The target is an EthD family reductase from Candidatus Rokubacteria bacterium. Its binding site combines a helical surface with neighboring strands and loops.

Target sequence: MVKLVAMYGMPRDPRHFDRYYRDVHVPLARKIPDLRRFTIHKVVGSPQEGESPYYCLTEVYWDDLPTAHKALASPGGRASYNDVPNYATGGVTFVFAEVEDIPLSAGAPLRGGRRPRTAKARTAASRAAKPRTRSDATRRRSTKRSRPSRA

Starting minibinder, 92 residues: SELEELEKKKKELEEERKKAEEKLEKIEDLEEAKKFLKEKAKELGKEYMVIMREFAIGYAENKKELLDMLNTLYKMALNKIENAIEKAKKKQ

Backbone model:
């Protein structure tokens, strides 16, 4: 799994950034194909020095780097890129990163079938969430990608 | 002064944008135009290279899309300079 991390500097108008990003940019970014996860991280402070150099971090996830590259090159990816200057007045830095989950022993599995939250919500969520993330989800999006030879 | 240097950089960037736009419009071969825009993205800042270099620019289907991307790159760079100018003015 890979992610694209956007590190936004302090915008001229933080309220405009927040409203525009949520109301305009997020709908555009949702049209990027094959996203696995999309998270917004408002910077709430820094233990380092005075003000953080970053106002907001955002992360978008794909299964692998080739998938991410193809998705960003799509019409949805281009629309998202072209929108960035409309809110990112403090600048932005982009990086791709590989994601590796490090197992934490403190959360040892609870045997005996107890689920962590609401059993009712978990049942619905598990039907909706799991299998689509692998090749199956990619295939459904791939039918859209039987793209015309636009190149 | 810092402010004077930043304002000079802003003016130079606006002039560079106009020259780059004119040059891009004159490049007839689409693949050559893509290469030109990729080099401009690199010159404007490393932070833009990851998304734009090969993937967004490489899939552009026409010159208009490349001109839109060029405008986007320069708007990002101008936003950064304008922010620095505003910050420098507050130090006065």
């Amino acid at each position: 799994m890979v992610k694209l991390v956007a590190m936004y500097g302090m915008p001229r108008d933080p309220r405009h950034f927040d409203r525009y990003y949520r109301d305009v940019h997020v709908p555009l970014a949702r049209k990027i194909p094959d996203l696995r996860r999309f998270t917004i991280h408002k910077v709430v402070g820094s233990p380092q020095e005075g003000e953080s150099p970053y106002y907001c971090l955002t992360e978008v996830y794909w299964d692998d780097l080739p998938t991410a590259h193809k998705a960003l090159a799509s019409p949805g990816g281009r629309a998202s890129y072209n929108d960035v200057p409309n809110y990112a007045t403090g600048g932005v830095t982009f990086v791709f990163a590989e994601v590796e989950d490090i197992p934490l022993s403190a959360g040892a599995p609870l045997r005996g079938g107890r689920r962590p939250r609401t059993a009712k919500a978990r049942t619905a969520a598990s039907r909706a969430a799991k299998p689509r993330t692998r090749s199956d989800a990619t295939r459904r999006r791939s039918t859209k990608r039987s793209r015309p030879s636009r190149a | 002064s810092e402010l004077e240097e930043l304002e000079k950089k802003k003016k130079e960037l606006e002039e560079e944008r106009k020259k780059a736009e004119e040059k891009l419009e004159k490049i007839e071969d689409l693949e050559e135009a893509k290469k030109f825009l990729k080099e401009k993205a690199k010159e404007l800042g490393k932070e833009y290279m990851v998304i734009m270099r090969e993937f967004a620019i490489g899939y552009a289907e026409n010159k208009k899309e490349l001109l839109d991307m060029l405008n986007t790159l320069y708007k990002m760079a101008l936003n950064k300079i304008e922010n620095a100018i505003e910050k420098a003015k507050k130090k006065q």

At the start, binder helix 3 lay against target L4, H69, A73, Y81 and F94, while helix 4 ran from target R78 past P85 to T89 and R12. All structures and binding effects described here were computed, not measured. Each variant was compared with the parent sequence, the best design up to that point, and its edits were kept only where stated.

## Variant 1: M49→N

Binder M49, in helix 3, had no stable partner on the target. The predicted effect of M49→N was neutral. The binder shifted, but asparagine found no lasting contact either.

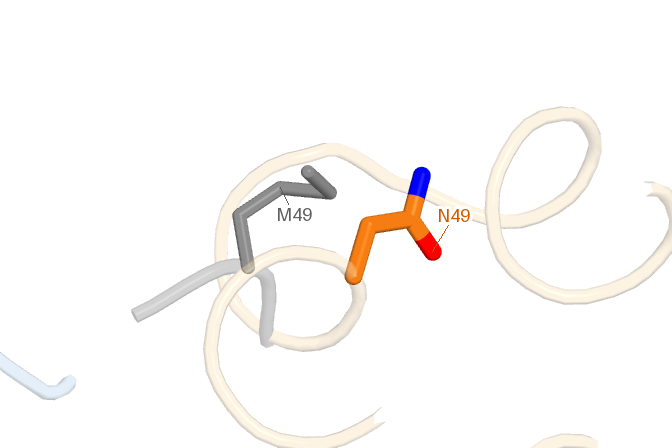
M49→N, with the old side chain gray and the new orange; target residues, blue in close-ups, are too distant to appear here. In every panel, a dashed line is a polar contact in that particular model; a bond that most other predictions lack is treated as absent in the text.

## Variant 2: I51→R

Binder I51, also in helix 3, rested against target L4 and F94. The arginine variant came out behind in the prediction. It could not be placed reliably, probably because a charge suited this hydrophobic patch poorly.

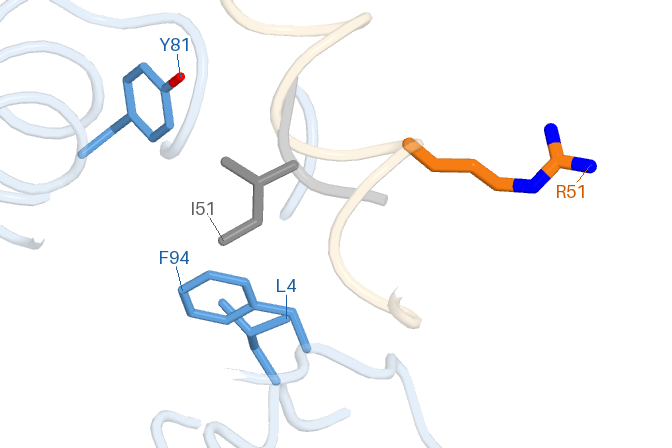
I51→R laid onto the parent's pose, beside target L4, Y81 and F94.

## Variant 3: K75→E

In helix 4, binder K75 touched target P85 and hydrogen-bonded to N86. Reversing its charge had a negative predicted effect. No dependable pose emerged; the shorter, acidic glutamate may have replaced lysine poorly along this surface.

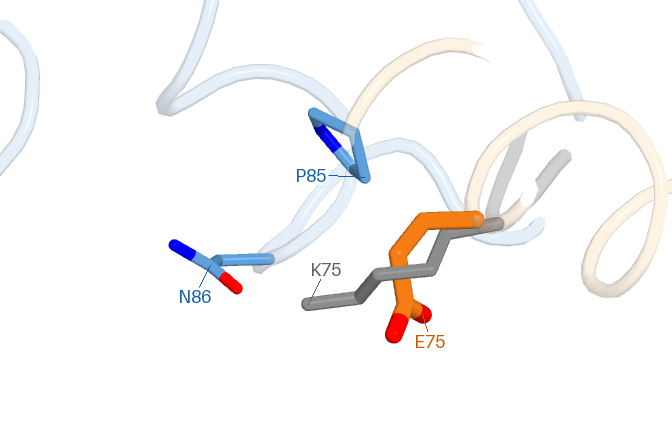
K75→E beside target P85 and N86.

## Variant 4: A56→L

Binder A56, in helix 3, only grazed target R78. A56→L came out ahead in the prediction and entered the parent sequence. Leucine reached target L72 and Y81, apparently filling hydrophobic space that alanine left open. The gain came despite lost contacts, including binder K75's hydrogen bond to target N86.

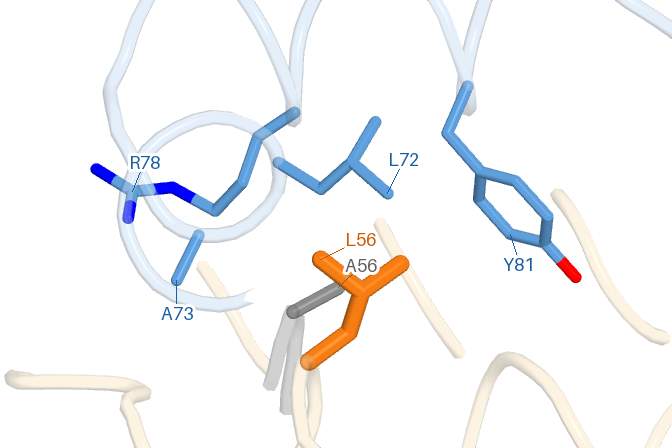
A56→L among target L72, A73, R78 and Y81.

## Variant 5: L56→F + Y59→F + E82→K

Binder L56 touched target L72 and Y81, binder Y59 touched target A73, and binder E82 formed a salt bridge with target R12. The combined predicted effect was strongly negative. Both phenylalanines kept the old partners, and F59 added target H69, but the salt bridge vanished. Charge repulsion or crowding at position 56 could have contributed; no edit was tested separately.

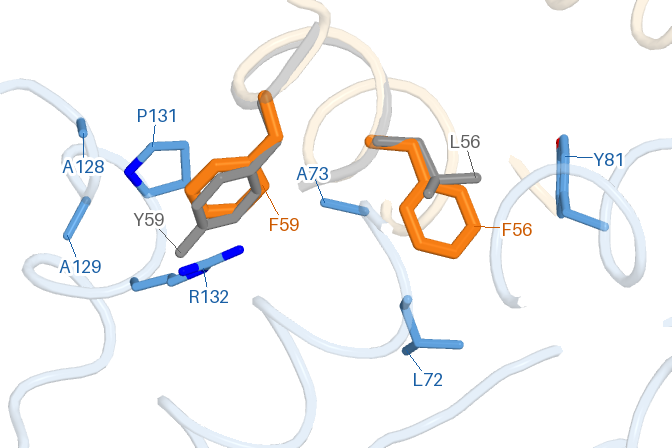
L56→F + Y59→F near target L72, A73 and Y81, with the old binder laid onto the new pose.

## Variant 6: L56→Y

Tyrosine replaced the binder leucine lying against target L72 and Y81. This variant fell behind in the prediction. Y56 touched target L72 and A73 but not Y81, and binder F55 lost target L72. The ring may have been too bulky to sit as leucine had.

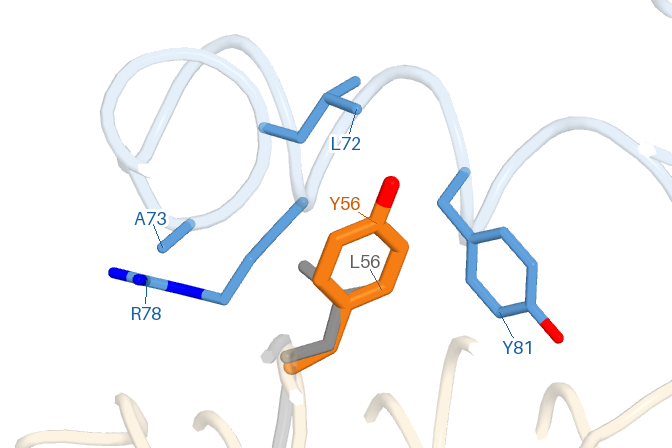
L56→Y among target L72, A73, R78 and Y81.

## Variant 7: M49→N + F55→V + A88→V

Binder F55 contacted target H69, L72 and F96, whereas binder M49 and A88 had no steady partners. The prediction was essentially unchanged. V55 retained only target H69, N49 brushed target F94, and binder M52 gained target L4. An aromatic ring at position 55 thus seemed dispensable in this combination.

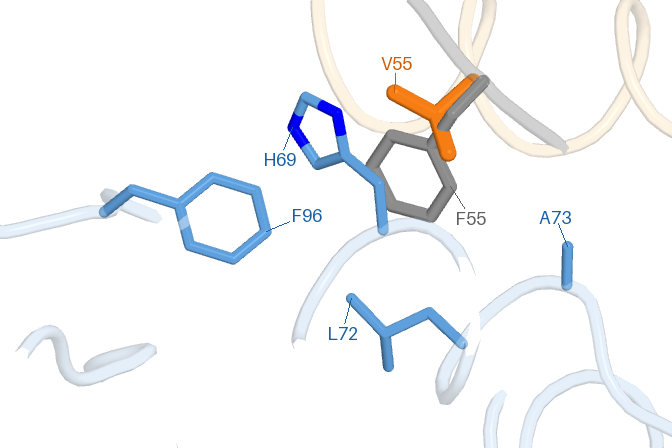
F55→V near target H69, L72, A73 and F96.

## Variant 8: K75→V

Binder K75 still leaned on target P85. With valine there, the design came out far behind in the prediction. That contact survived, but losses elsewhere included binder N79's hydrogen bond to the target P85 backbone. Short, β-branched valine suits helices less well than lysine and may have disturbed how helix 4 sat.

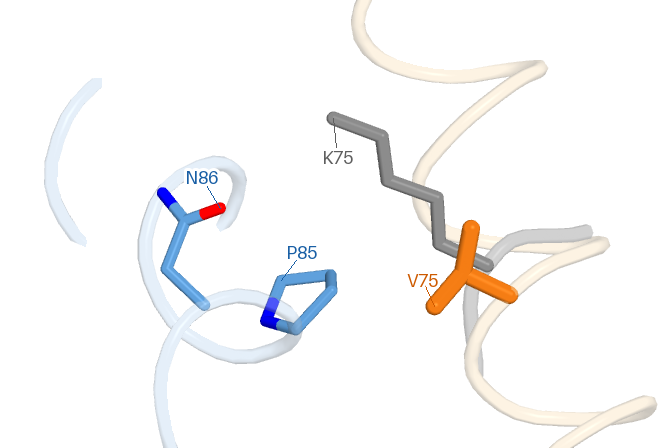
K75→V beside target P85 and N86.

## Variant 9: F55→P + E65→I + T72→I

Binder F55 touched target H69, L72 and F96, and binder E65 formed a salt bridge with target R78. Binder T72 lay against target Y81 and P85 and hydrogen-bonded to N82. The predicted effect was strongly negative, with no reliable pose. A mid-helix proline and the removal of two polar side chains were both plausible causes.

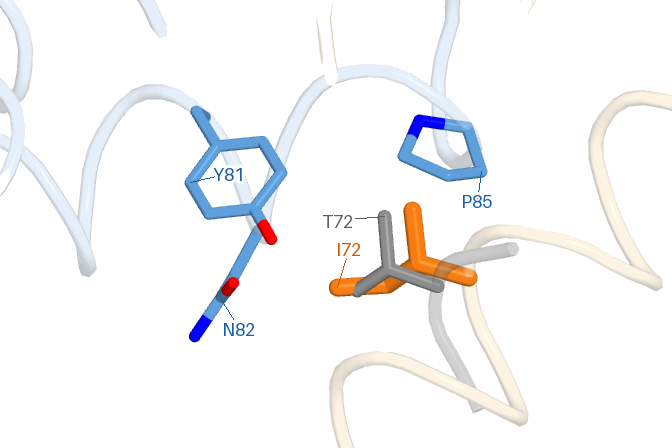
T72→I beside target Y81, N82 and P85.

## Variant 10: I51→M + M69→A + A88→V

Binder I51 touched target Y81 and F94, binder M69 touched target R78, and binder A88 lacked a steady partner. The variant finished about level in the prediction. M51 kept both contacts, while A69 merely skimmed target N82. The pose shifted and binder L56 gained target R78 and N82, perhaps offsetting lost packing.

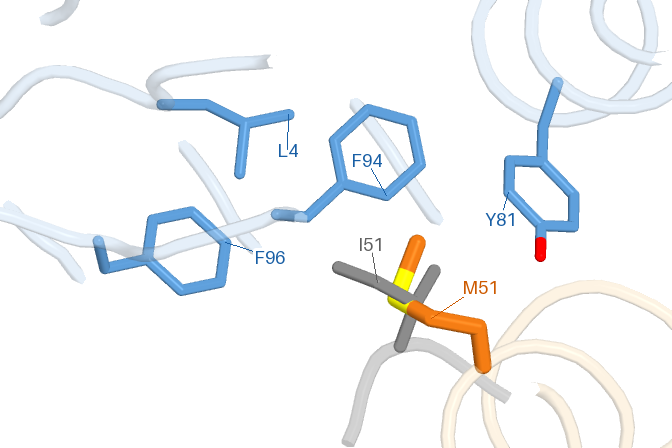
I51→M among target L4, Y81, F94 and F96.

## Variant 11: D68→N

Binder D68, in helix 4, scarcely reached target N82. Removing its charge had a negative predicted effect. Asparagine made the same marginal contact, and binder F55 lost target L72. The local contacts did not explain the result.

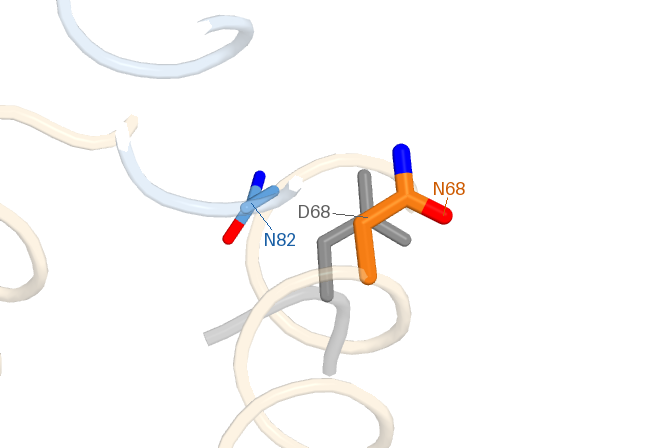
D68→N beside target N82.

## Variant 12: D68→N + M76→F + N79→Y

Binder D68 grazed target N82, and binder M76 covered target V84 and P85. Binder N79 touched target T89 and hydrogen-bonded to the P85 backbone. Together the edits came out behind in the prediction. The rings kept the old contacts and reached target V92 and A88, but binder T72 and E86 lost packing. Since D68→N was unfavorable alone, the rings were not necessarily responsible.

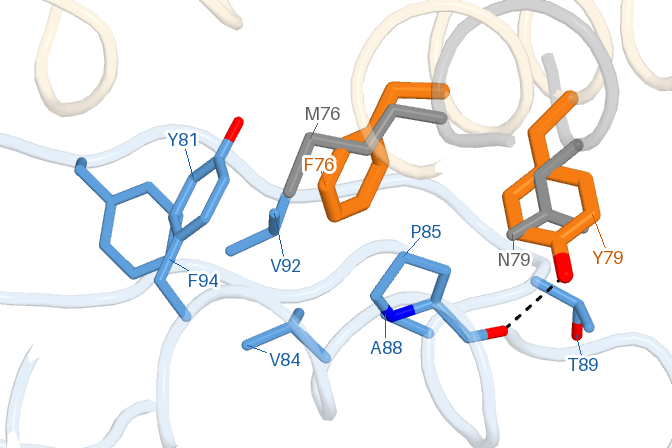
M76→F + N79→Y near target V84, P85, A88, T89 and V92.

## Variant 13: Y48→P + M49→N + F55→M

Binder Y48 and M49 had no stable contacts, while binder F55 touched target H69, L72 and F96. The predicted effect was strongly positive, and all three edits joined the parent sequence. P48 met target T93, N49 hydrogen-bonded to the backbone of target V92 and F94, and M55 retained target H69 and L72. Binder M52 also gained target L4 and F96.

Asparagine's amide can both donate and accept hydrogen bonds, which suits an exposed strand backbone. Because M49→N had not formed these bonds earlier, proline, methionine or both probably helped position it.

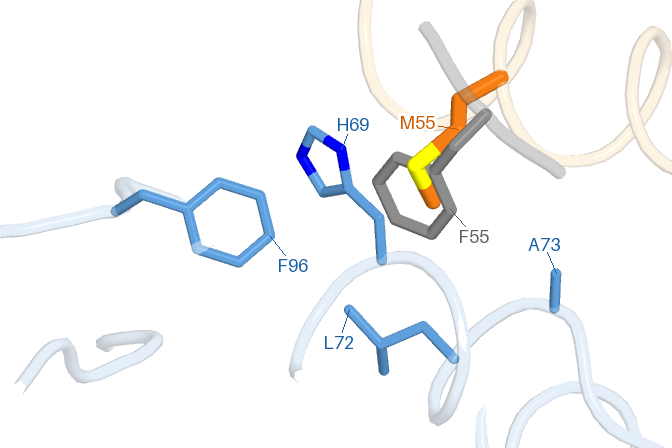
F55→M near target H69, L72, A73 and F96.

## Variant 14: L56→T

Binder L56 now touched target L72, A73 and Y81, and its backbone hydrogen-bonded to target R78. Threonine came out behind in the prediction. It contacted only target R78 and Y81, and was probably too small and polar to fill leucine's space.

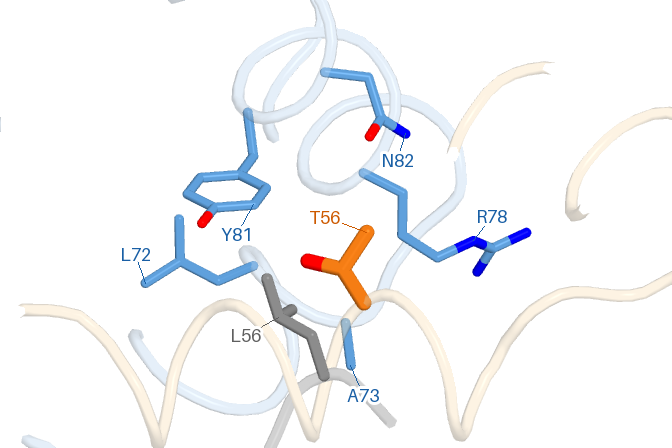
L56→T among target L72, A73, R78, Y81 and N82.

## Variant 15: R53→Q

Binder R53, in helix 3, made only glancing contact with target Y81. R53→Q had a positive predicted effect and was carried into the parent sequence. Glutamine hydrogen-bonded to that tyrosine, suggesting that a shorter, neutral amide fitted better there. Binder P48 also gained target V95.

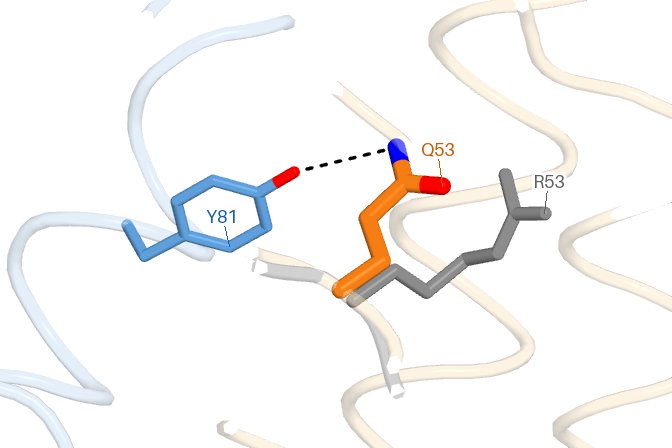
R53→Q beside target Y81.

## Variant 16: M55→K + L56→I + Y59→W

Binder M55, L56 and Y59 together covered target H69, L72, A73 and Y81. This variant landed far behind in the prediction. The pose shifted: W59 kept target H69 and A73, but K55 held only target H69 and I56 only target Y81. Lost hydrophobic packing on target L72 was a likely cause, though no single edit could be blamed.

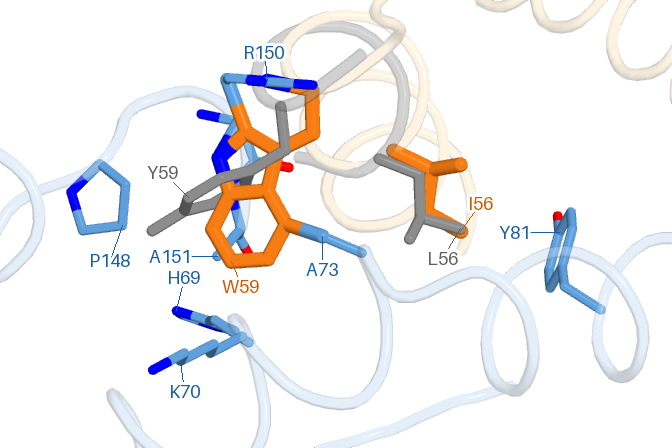
L56→I + Y59→W near target H69, K70, A73 and Y81.

## Variant 17: N49→H

Binder N49 hydrogen-bonded to the backbone of target V92 and F94. For histidine, the predicted effect was negative. It rested against target F94 without either bond, probably because its ring could not reproduce the amide's geometry.

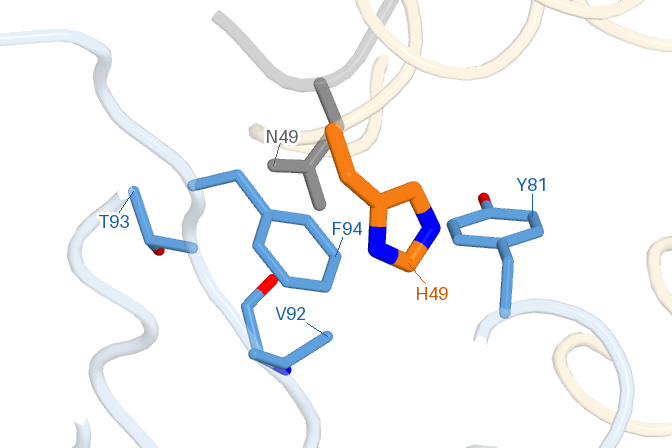
N49→H near target Y81, V92, T93 and F94.

## The final design

The best design was variant 15, carrying Y48→P + M49→N + R53→Q + F55→M + A56→L. It came out far ahead of the start in the prediction, with a confidently modelled interface.

Final sequence: SELEELEKKKKELEEERKKAEEKLEKIEDLEEAKKFLKEKAKELGKEPNVIMQEMLIGYAENKKELLDMLNTLYKMALNKIENAIEKAKKKQ

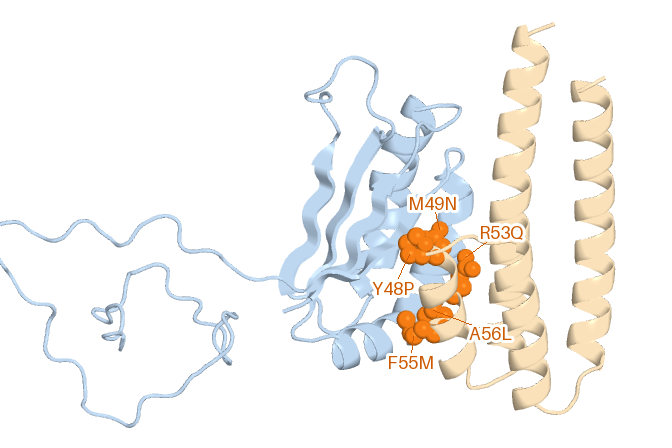
The final complex, with the target pale blue, the binder pale orange and side chains that differ from the start as orange spheres.

## What this target wants from a binder

On binder helix 3, the predictions favored leucine at 56, over alanine, threonine or tyrosine, against target L72, A73 and Y81. Binder M52, M55 and Y59 extended this largely hydrophobic face. Amides supplied the hydrogen bonds: glutamine at 53 for target Y81, and asparagine at 49, when accompanied by binder P48 and M55, for the backbone of target V92 and F94.

On helix 4, the favored design kept an acid at 65 for target R78, threonine at 72 for target N82, and binder K75, M76 and N79 around target P85. The predictions argued against arginine at binder position 51, histidine at 49, asparagine at 68, and glutamate or valine at 75. Combinations that removed a salt bridge, put proline mid-helix or reduced packing on target L72 were also strongly disfavored.